# Mutating a minibinder against a dephospho-CoA kinase/protein folding accessory domain-containing protein

The target is the dephospho-CoA kinase/protein folding accessory domain-containing protein from Enterobacteriaceae.

Target sequence: MRILTVVDYDEMWPTLFENERTLLQMTLGKVISRIHHIGSTSVPGLSAKPVIDILIEVANLEELDSLNQAMEGVGYTVRGENGILNRRYFTKGGNQRSHHIHAFATGDAQIIKHLAFRDYPY

Starting binder sequence: DDFEYRFLNDDFIDDVLELSIGEILVVLLKGNRTITVRKIGPRVARVIFEDPKETVYAEARIDGEDMTFREIEQ

Predicted structure:
């Protein structure tokens, strides 16, 4: 059984995202074309589960797959598609989950869905 | 309850997908509200939405990247 608690917005969430964005840029380099803070922690003032959701856009998912070992080296568990076709999913922190990564190829319609939730959550 | 359905779909779909069949996820919300999710199939879950005044039972199904809900009897 997993228990997730929704908490009041934490002003540190943008900083936690920026710290991880820097780590991911160092880890994945040119494979990343864009990085976005997404999910409920990316909406200022919104109560959320305290997990930083990160969307990365890549030109080529297979090239990202070649870096799975590097992702593991910085604390991520490689989850493959996790039931969503043409996505790569990574989790960090185990039962004390800290970050989720959602990777899509540029142009995937799911990118717009995630950005719309962040930008228009009502 | 529309906010809670959207919240599950937009923010928790991957936590539900990660569950093994029979595994339970409990989401504790503000205002003494809870959402209890029990995985009953690879893309199907039983969901209980509880607040101080009422309890709603639903079946959630995941189709592609979207989660939909159908209210059910207890």
């Amino acid at each position: 059984m997993r228990i997730l608690t929704v908490v009041d917005y934490d002003e540190m969430w943008p900083t936690l995202f920026e710290n991880e964005r820097t780590l991911l840029q160092m880890t994945l380099g040119k494979v990343i074309s864009r990085i976005h803070h997404i999910g409920s922690t990316s909406v200022p003032g919104l109560s959320a589960k305290p997990v930083i959701d990160i969307l990365i856009e890549v030109a080529n998912l297979e090239e990202l797959d070649s870096l799975n070992q590097a992702m593991e080296g910085v604390g991520y568990t490689v989850r493959g598609e996790n039931g969503i076709l043409n996505r790569r999913y990574f989790t960090k922190g185990g039962n004390q989950r800290s970050h989720h990564i959602h990777a899509f190829a540029t142009g995937d319609a799911q990118i717009i869905k995630h950005l719309a939730f962040r930008d228009y959550p009502y | 309850d529309d906010f809670e359905y959207r919240f599950l779909n937009d923010d928790f779909i991957d936590d539900v997908l990660e569950l093994s069949i029979g595994e339970i996820l409990v989401v504790l919300l503000k205002g003494n509200r809870t959402i209890t999710v029990r995985k009953i199939g690879p893309r199907v879950a039983r969901v209980i939405f509880e607040d101080p005044k009422e309890t709603v039972y639903a079946e959630a199904r995941i189709d592609g990247e979207d989660m939909t809900f159908r209210e059910i009897e207890q």

All structures here, and the binding outcomes drawn from them, are computed rather than measured.

## F7R

What does F7R do in the binder's first helix?

Result: The design is a better predicted binder and becomes the parent sequence, the base for further mutations. Phenylalanine lies against target V6, whereas arginine hydrogen-bonds to the backbone and side chain of target S47. A long hydrogen-bond donor seems to suit this loop. Binder F12 now touches target V6, perhaps making up for the missing ring.

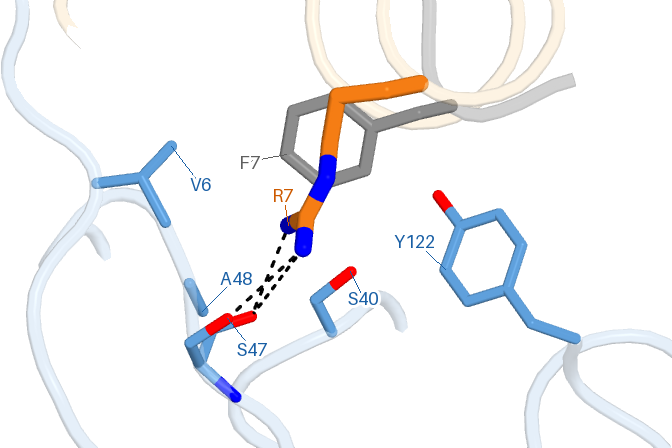
F7R, with the old side chain in gray, the new one in orange, and target residues including V6 and S47 in blue. Only one of the repeated predictions is pictured each time, with dashes for its possible hydrogen bonds; the text goes by what most predictions agree on, which may be fewer bonds.

## D14T/E18R

What happens when D14T/E18R replaces two acids on that helix?

Result: Predicted binding is far poorer, and the parent sequence stays. In the parent, binder D14 forms a salt bridge with target R87, and binder E18 with target R2 and R97. The variant cannot be placed reliably, so its contacts are unknown. Removing negative charges and adding a positive one probably works against this arginine-rich surface.

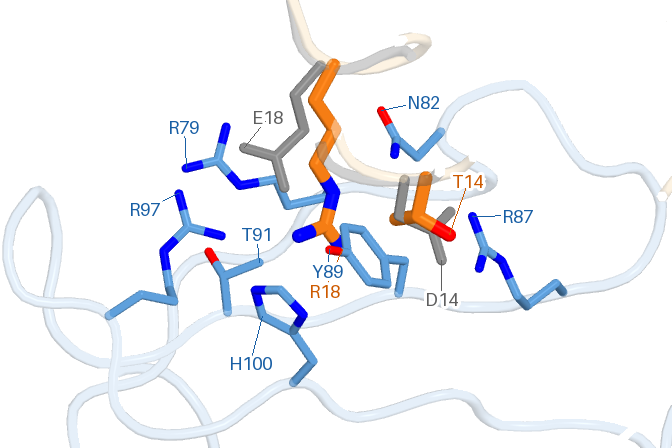
D14T/E18R laid onto the earlier pose, with target R87, Y89 and R97.

## L28V/K30T

How does the binder's first strand respond to L28V/K30T?

Result: Predicted binding is about the same, and neither mutation is kept. Valine retains the backbone hydrogen bonds to target L4 and V6 and still touches T5, though not I3. Threonine gives up lysine's salt bridge to target D8. The strand pairing may matter more than these side chains.

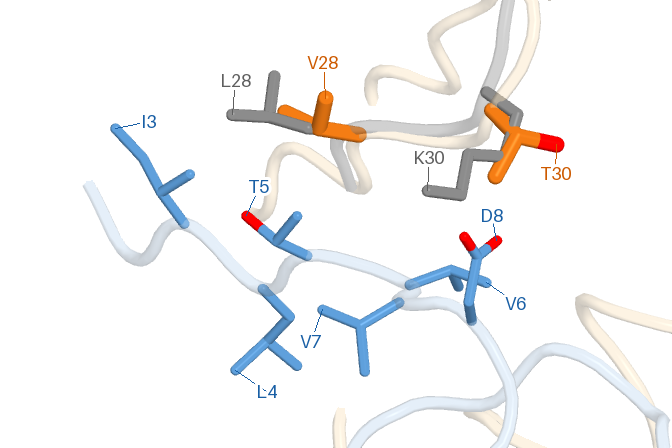
L28V/K30T beside target residues I3 through D8.

## L28Y

What does an aromatic ring, L28Y, do on the same strand?

Result: This is a comparable predicted binder, so leucine stays. Tyrosine likewise rests against target I3 and T5 and keeps the backbone bonds to L4 and V6, suggesting that the position has room to spare.

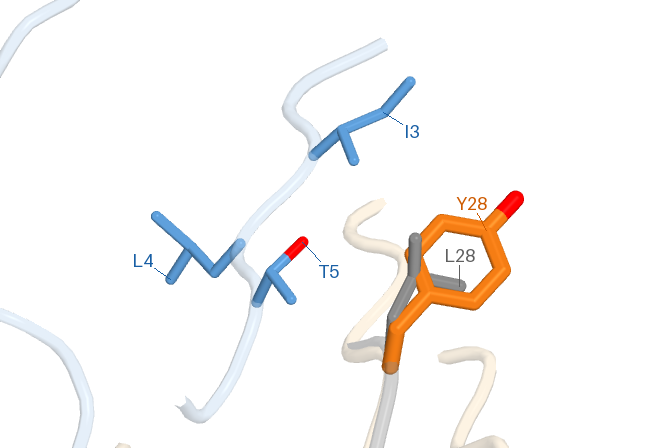
L28Y with target I3, L4 and T5.

## E65M

What comes of E65M, which removes a charge from a binder loop?

Result: Predicted binding holds level, and the mutation is not adopted. Methionine keeps glutamate's contacts with target I84 and Q110 and adds K113 and H114. Touching more residues brings no evident benefit here.

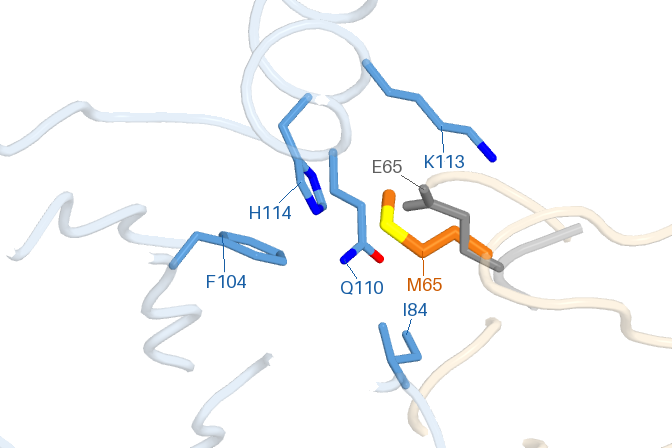
E65M with target I84, Q110, K113 and H114.

## R6Y/L17Q

How does R6Y/L17Q, toward opposite ends of the first helix, affect the design?

Result: It makes a far poorer predicted binder and is discarded. The pose shifts. Binder position 6 leaves target Y122 and only grazes L4 and K49, while position 17 trades hydrophobic target I84 for N82. Binder R7 also loses its bond to the target S47 backbone. Either mutation could be behind the rearrangement.

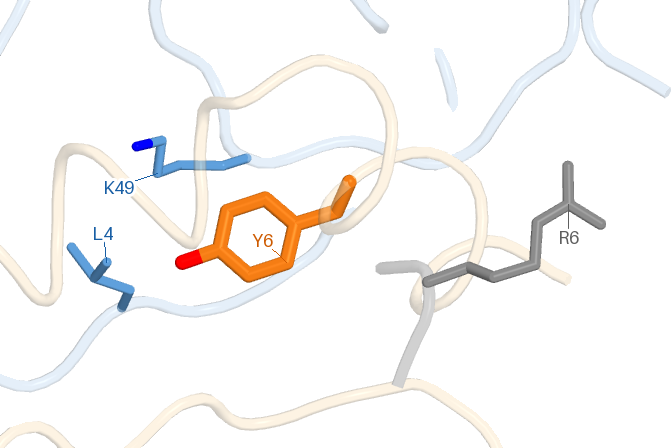
R6Y with target L4 and K49, the old binder laid onto the new pose.

## D10E/I13L

What follows from the conservative pair D10E/I13L in the middle of the helix?

Result: A better predicted binder emerges, and both mutations join F7R in the parent sequence. Aspartate touches only target F117; glutamate keeps that contact and hydrogen-bonds to target H114 and the G39 backbone. Binder I13 has no stable contact, and leucine merely brushes target I84. Binder F3 also settles against target L46, F117 and P121. Glutamate's extra reach is a plausible explanation, although neither mutation is tested alone.

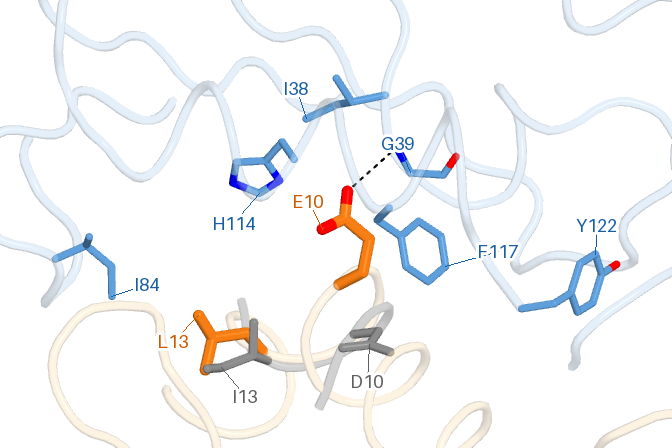
D10E/I13L with target G39, I84, H114 and F117.

## D15L/L28I

What about D15L/L28I, which alters both the helix and the first strand?

Result: The pair gives a poorer predicted binder and is dropped. Leucine at binder position 15 touches target K49 and H100 but cannot form aspartate's salt bridge with K49. Isoleucine preserves the contacts of binder L28. Given the earlier tolerance at position 28, the lost acid is the likelier cause.

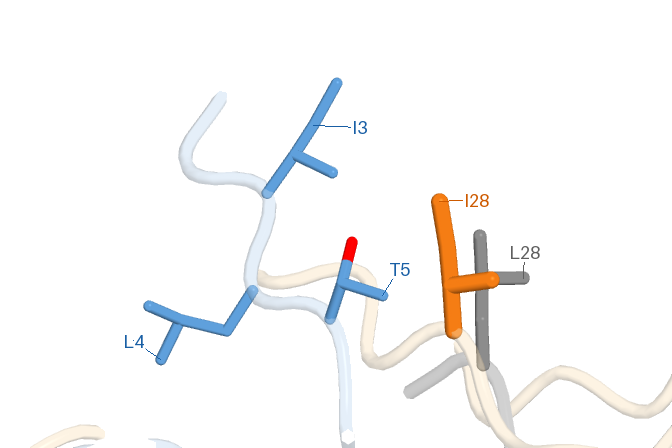
L28I with target I3, L4 and T5.

## F12P

How does the helix respond to F12P?

Result: The design is a much poorer predicted binder, so phenylalanine remains. Its ring lies against target L4 and K49, whereas proline makes no lasting contact. Proline also lacks the backbone NH used in helical hydrogen bonding, so it may distort the helix as well as leave a gap.

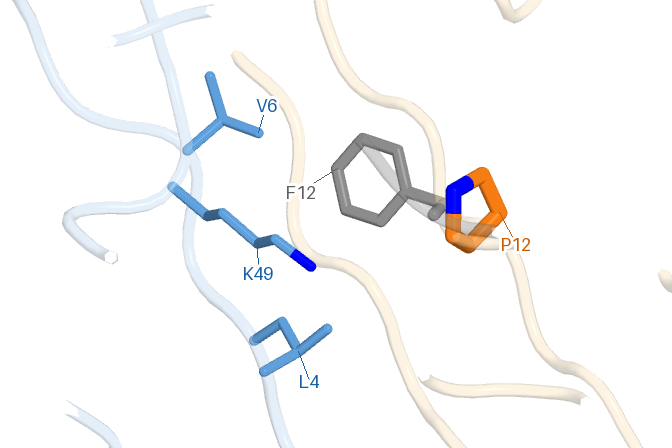
F12P with target L4, V6 and K49.

## D66N

What does D66N change on the binder's fifth strand?

Result: Predicted binding is essentially unchanged, and the parent sequence stands. A salt bridge with target K113 becomes a hydrogen bond to the same lysine, so a neutral polar partner appears sufficient.

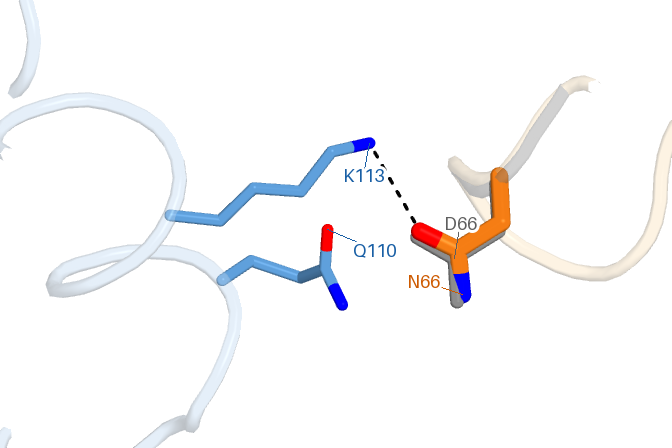
D66N with target Q110 and K113.

## R6V

What is the effect of R6V, early in the helix?

Result: Valine makes a poorer predicted binder and is not kept. In the current parent, binder R6 rests on target F117 and P121 and hydrogen-bonds to the backbones of Y120 and P121. Valine holds none of these contacts, probably because its side chain is short and has no donor. Binder F3 also loses touch with target F117 and P121.

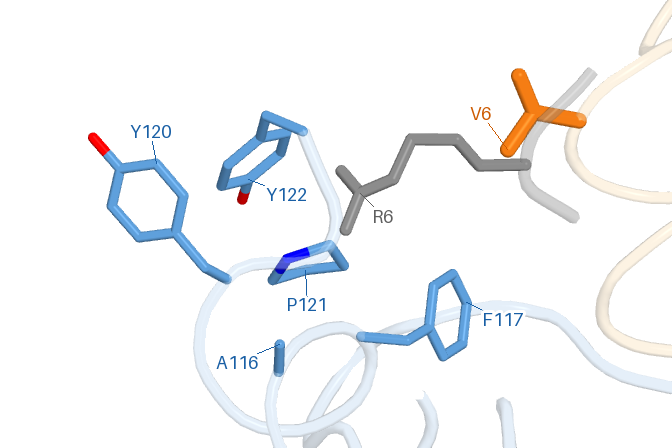
R6V with target F117, Y120, P121 and Y122.

## R6A/E10K

What if R6A/E10K trims one helix side chain and reverses the charge of another?

Result: The predicted binder is poorer, and the parent sequence is retained. Alanine loses arginine's hold on the end of the target chain. Lysine still touches target F117 and bonds to the P121 backbone, but gives up glutamate's bonds to G39 and H114. Both losses may contribute, though this design cannot separate them.

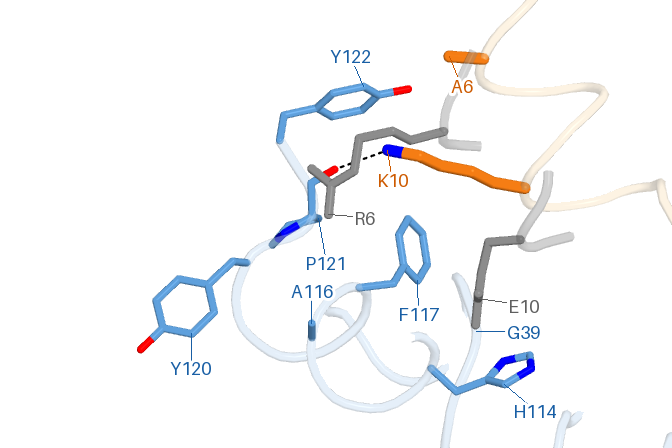
R6A/E10K with target G39, H114, F117 and P121.

## E23Y

How does E23Y fare on the first strand?

Result: It is neither a better nor a poorer predicted binder, and glutamate stays. The salt bridge to target R2 disappears, and tyrosine finds no consistent partner. That bridge seems dispensable, perhaps because other binder residues also engage R2.

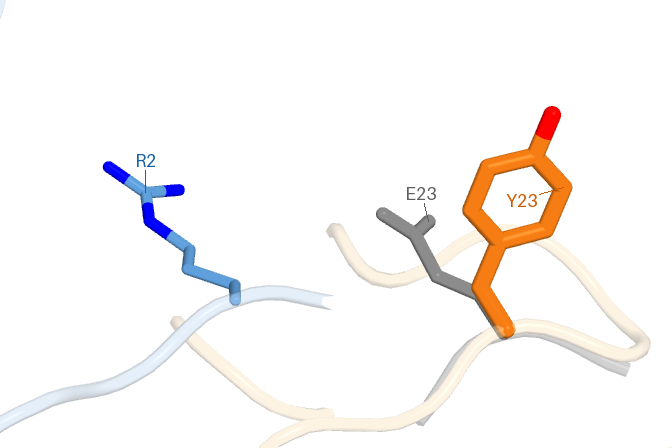
E23Y with target R2.

## K30R

What happens when K30R exchanges one basic residue for another on that strand?

Result: The two designs are similar predicted binders, so lysine is retained. Arginine preserves the salt bridge to target D8 and adds contact with V7. Together with the earlier threonine variant, this suggests a permissive position.

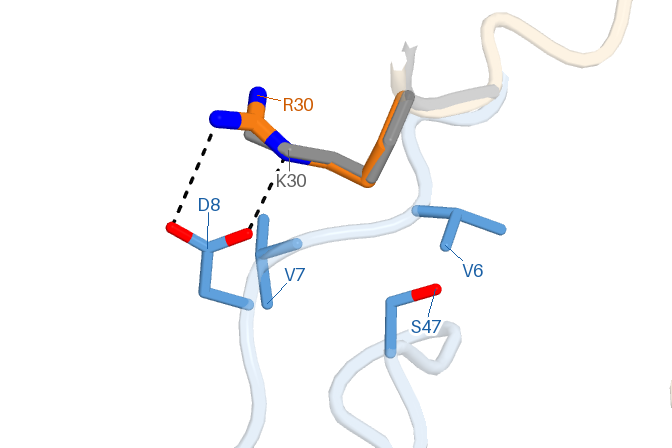
K30R with target V7 and D8.

## F3Y/E10V

Where does the helix pair F3Y/E10V lead?

Result: It yields a poorer predicted binder and is set aside. Binder F3 contacts target L46, F117, P121 and Y122, but tyrosine keeps only Y122. Valine touches target F117 without glutamate's hydrogen bonds to G39 and H114. Reduced hydrophobic contact, lost polar bonds or both could be responsible.

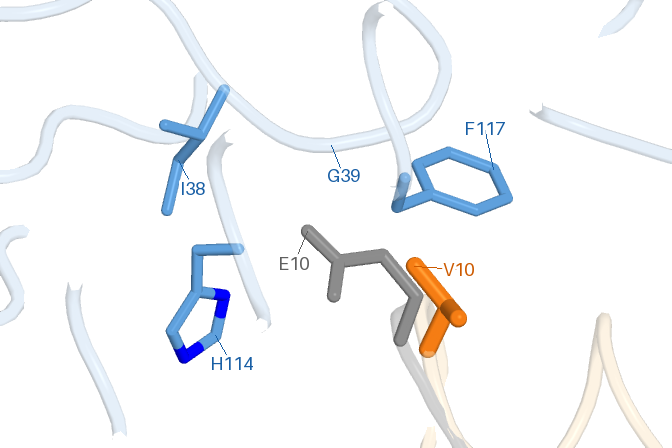
E10V with target G39, H114 and F117.

## D11S/R43A

What does D11S/R43A do, with one mutation in the helix and one in a loop?

Result: Predicted binding becomes far poorer, and neither is carried forward. Serine keeps hydrogen bonds to target S40 and K49 but loses aspartate's bond to the S40 backbone and its close fit against that residue. Alanine removes arginine's bond to the target G83 backbone. These losses apparently outweigh any relief from removing a negative charge near target D53.

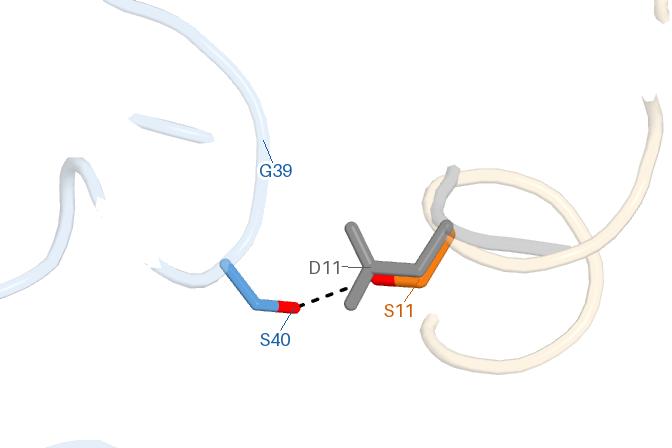
D11S with target G39 and S40.

## R7K/D11N

How do the chemically similar replacements R7K/D11N behave in the helix?

Result: They produce a much poorer predicted binder and are rejected. Lysine loses arginine's bond to the target S47 backbone and only skims V6. Asparagine, like serine before it, bonds to the side chain of target S40 but not its backbone. Precise bonding geometry may matter at both sites, although neither mutation can be blamed alone.

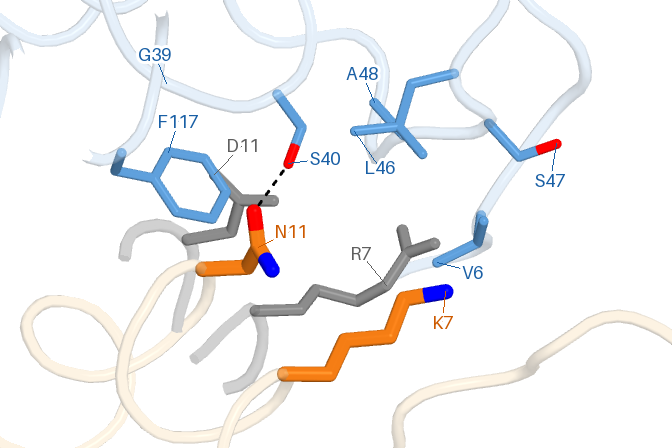
R7K/D11N with target V6, S40 and S47.

## L13F/D14S

What results from L13F/D14S at neighboring helix positions?

Result: This design is a far poorer predicted binder, leaving the parent sequence in place. Phenylalanine makes fuller contact with target I84 than leucine does. Serine still contacts target N82 and Y89, but a hydrogen bond replaces the salt bridge to R87. A need for negative charge at binder position 14 would also fit D14T/E18R, though both designs carry a second mutation.

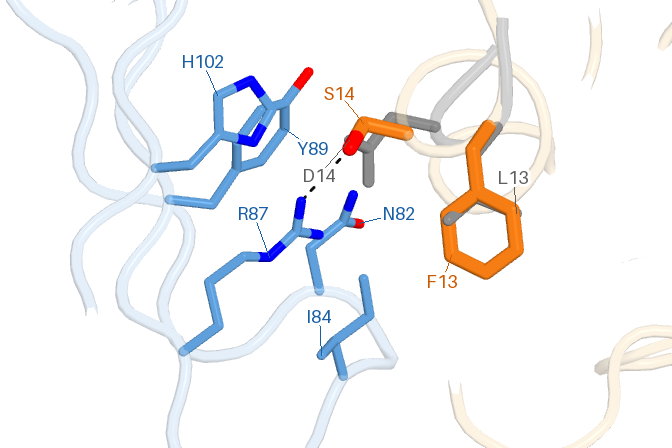
L13F/D14S with target N82, I84, R87 and Y89.

## E65Q

What does the amide E65Q do in the binder loop?

Result: Predicted binding stays about level, and glutamate is kept. Glutamine preserves the hydrogen bonds to target K113 and H114 while losing the current parent's contact with F104 and salt bridge to R87. As with methionine, the charge seems optional.

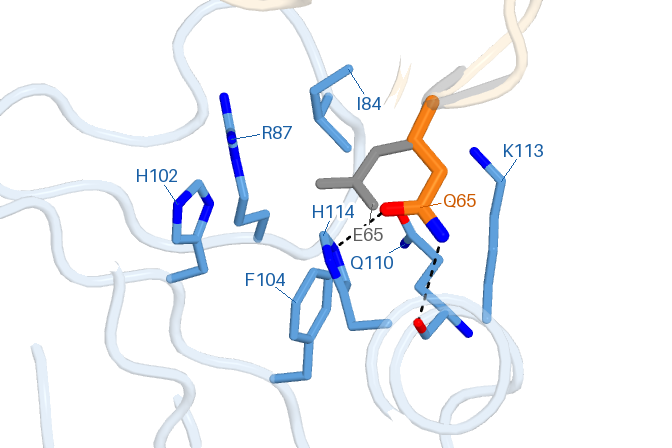
E65Q with target R87, F104, K113 and H114.

## What does this target want from a binder?

The best design overall carries F7R/D10E/I13L and is a far better predicted binder than the start, with a confidently modelled interface.

Final binder sequence: DDFEYRRLNEDFLDDVLELSIGEILVVLLKGNRTITVRKIGPRVARVIFEDPKETVYAEARIDGEDMTFREIEQ

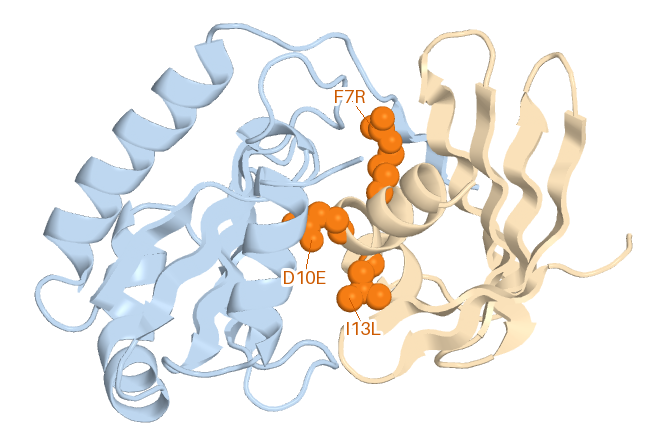
The final complex, with the target in pale blue, the binder in pale orange and the F7R/D10E/I13L side chains as orange spheres.

The predictions favor a first helix whose side chains reach the target's backbone: arginine at binder position 6 for target Y120 and P121, arginine at 7 for S47, glutamate at 10 for G39, and aspartate at 11 for S40. They also favor phenylalanine at 12 against target L4 and K49, and possibly at 3 against the patch around target F117. Acids at binder positions 14, 15 and 18 complement target R87, K49 and R2. Single mutations support the choices at 6, 7 and 12, while the rest are inferred from pairs.

The binder's first strand pairs with target R2, L4 and V6 through backbone hydrogen bonds and tolerates the side chains tried at 23, 28 and 30. Binder positions 65 and 66 likewise accept neutral residues. The predictions argue against proline at 12, a short side chain at 6, and neutralizing or reversing the helix's target-facing acids, even when the replacement keeps some hydrogen bonds.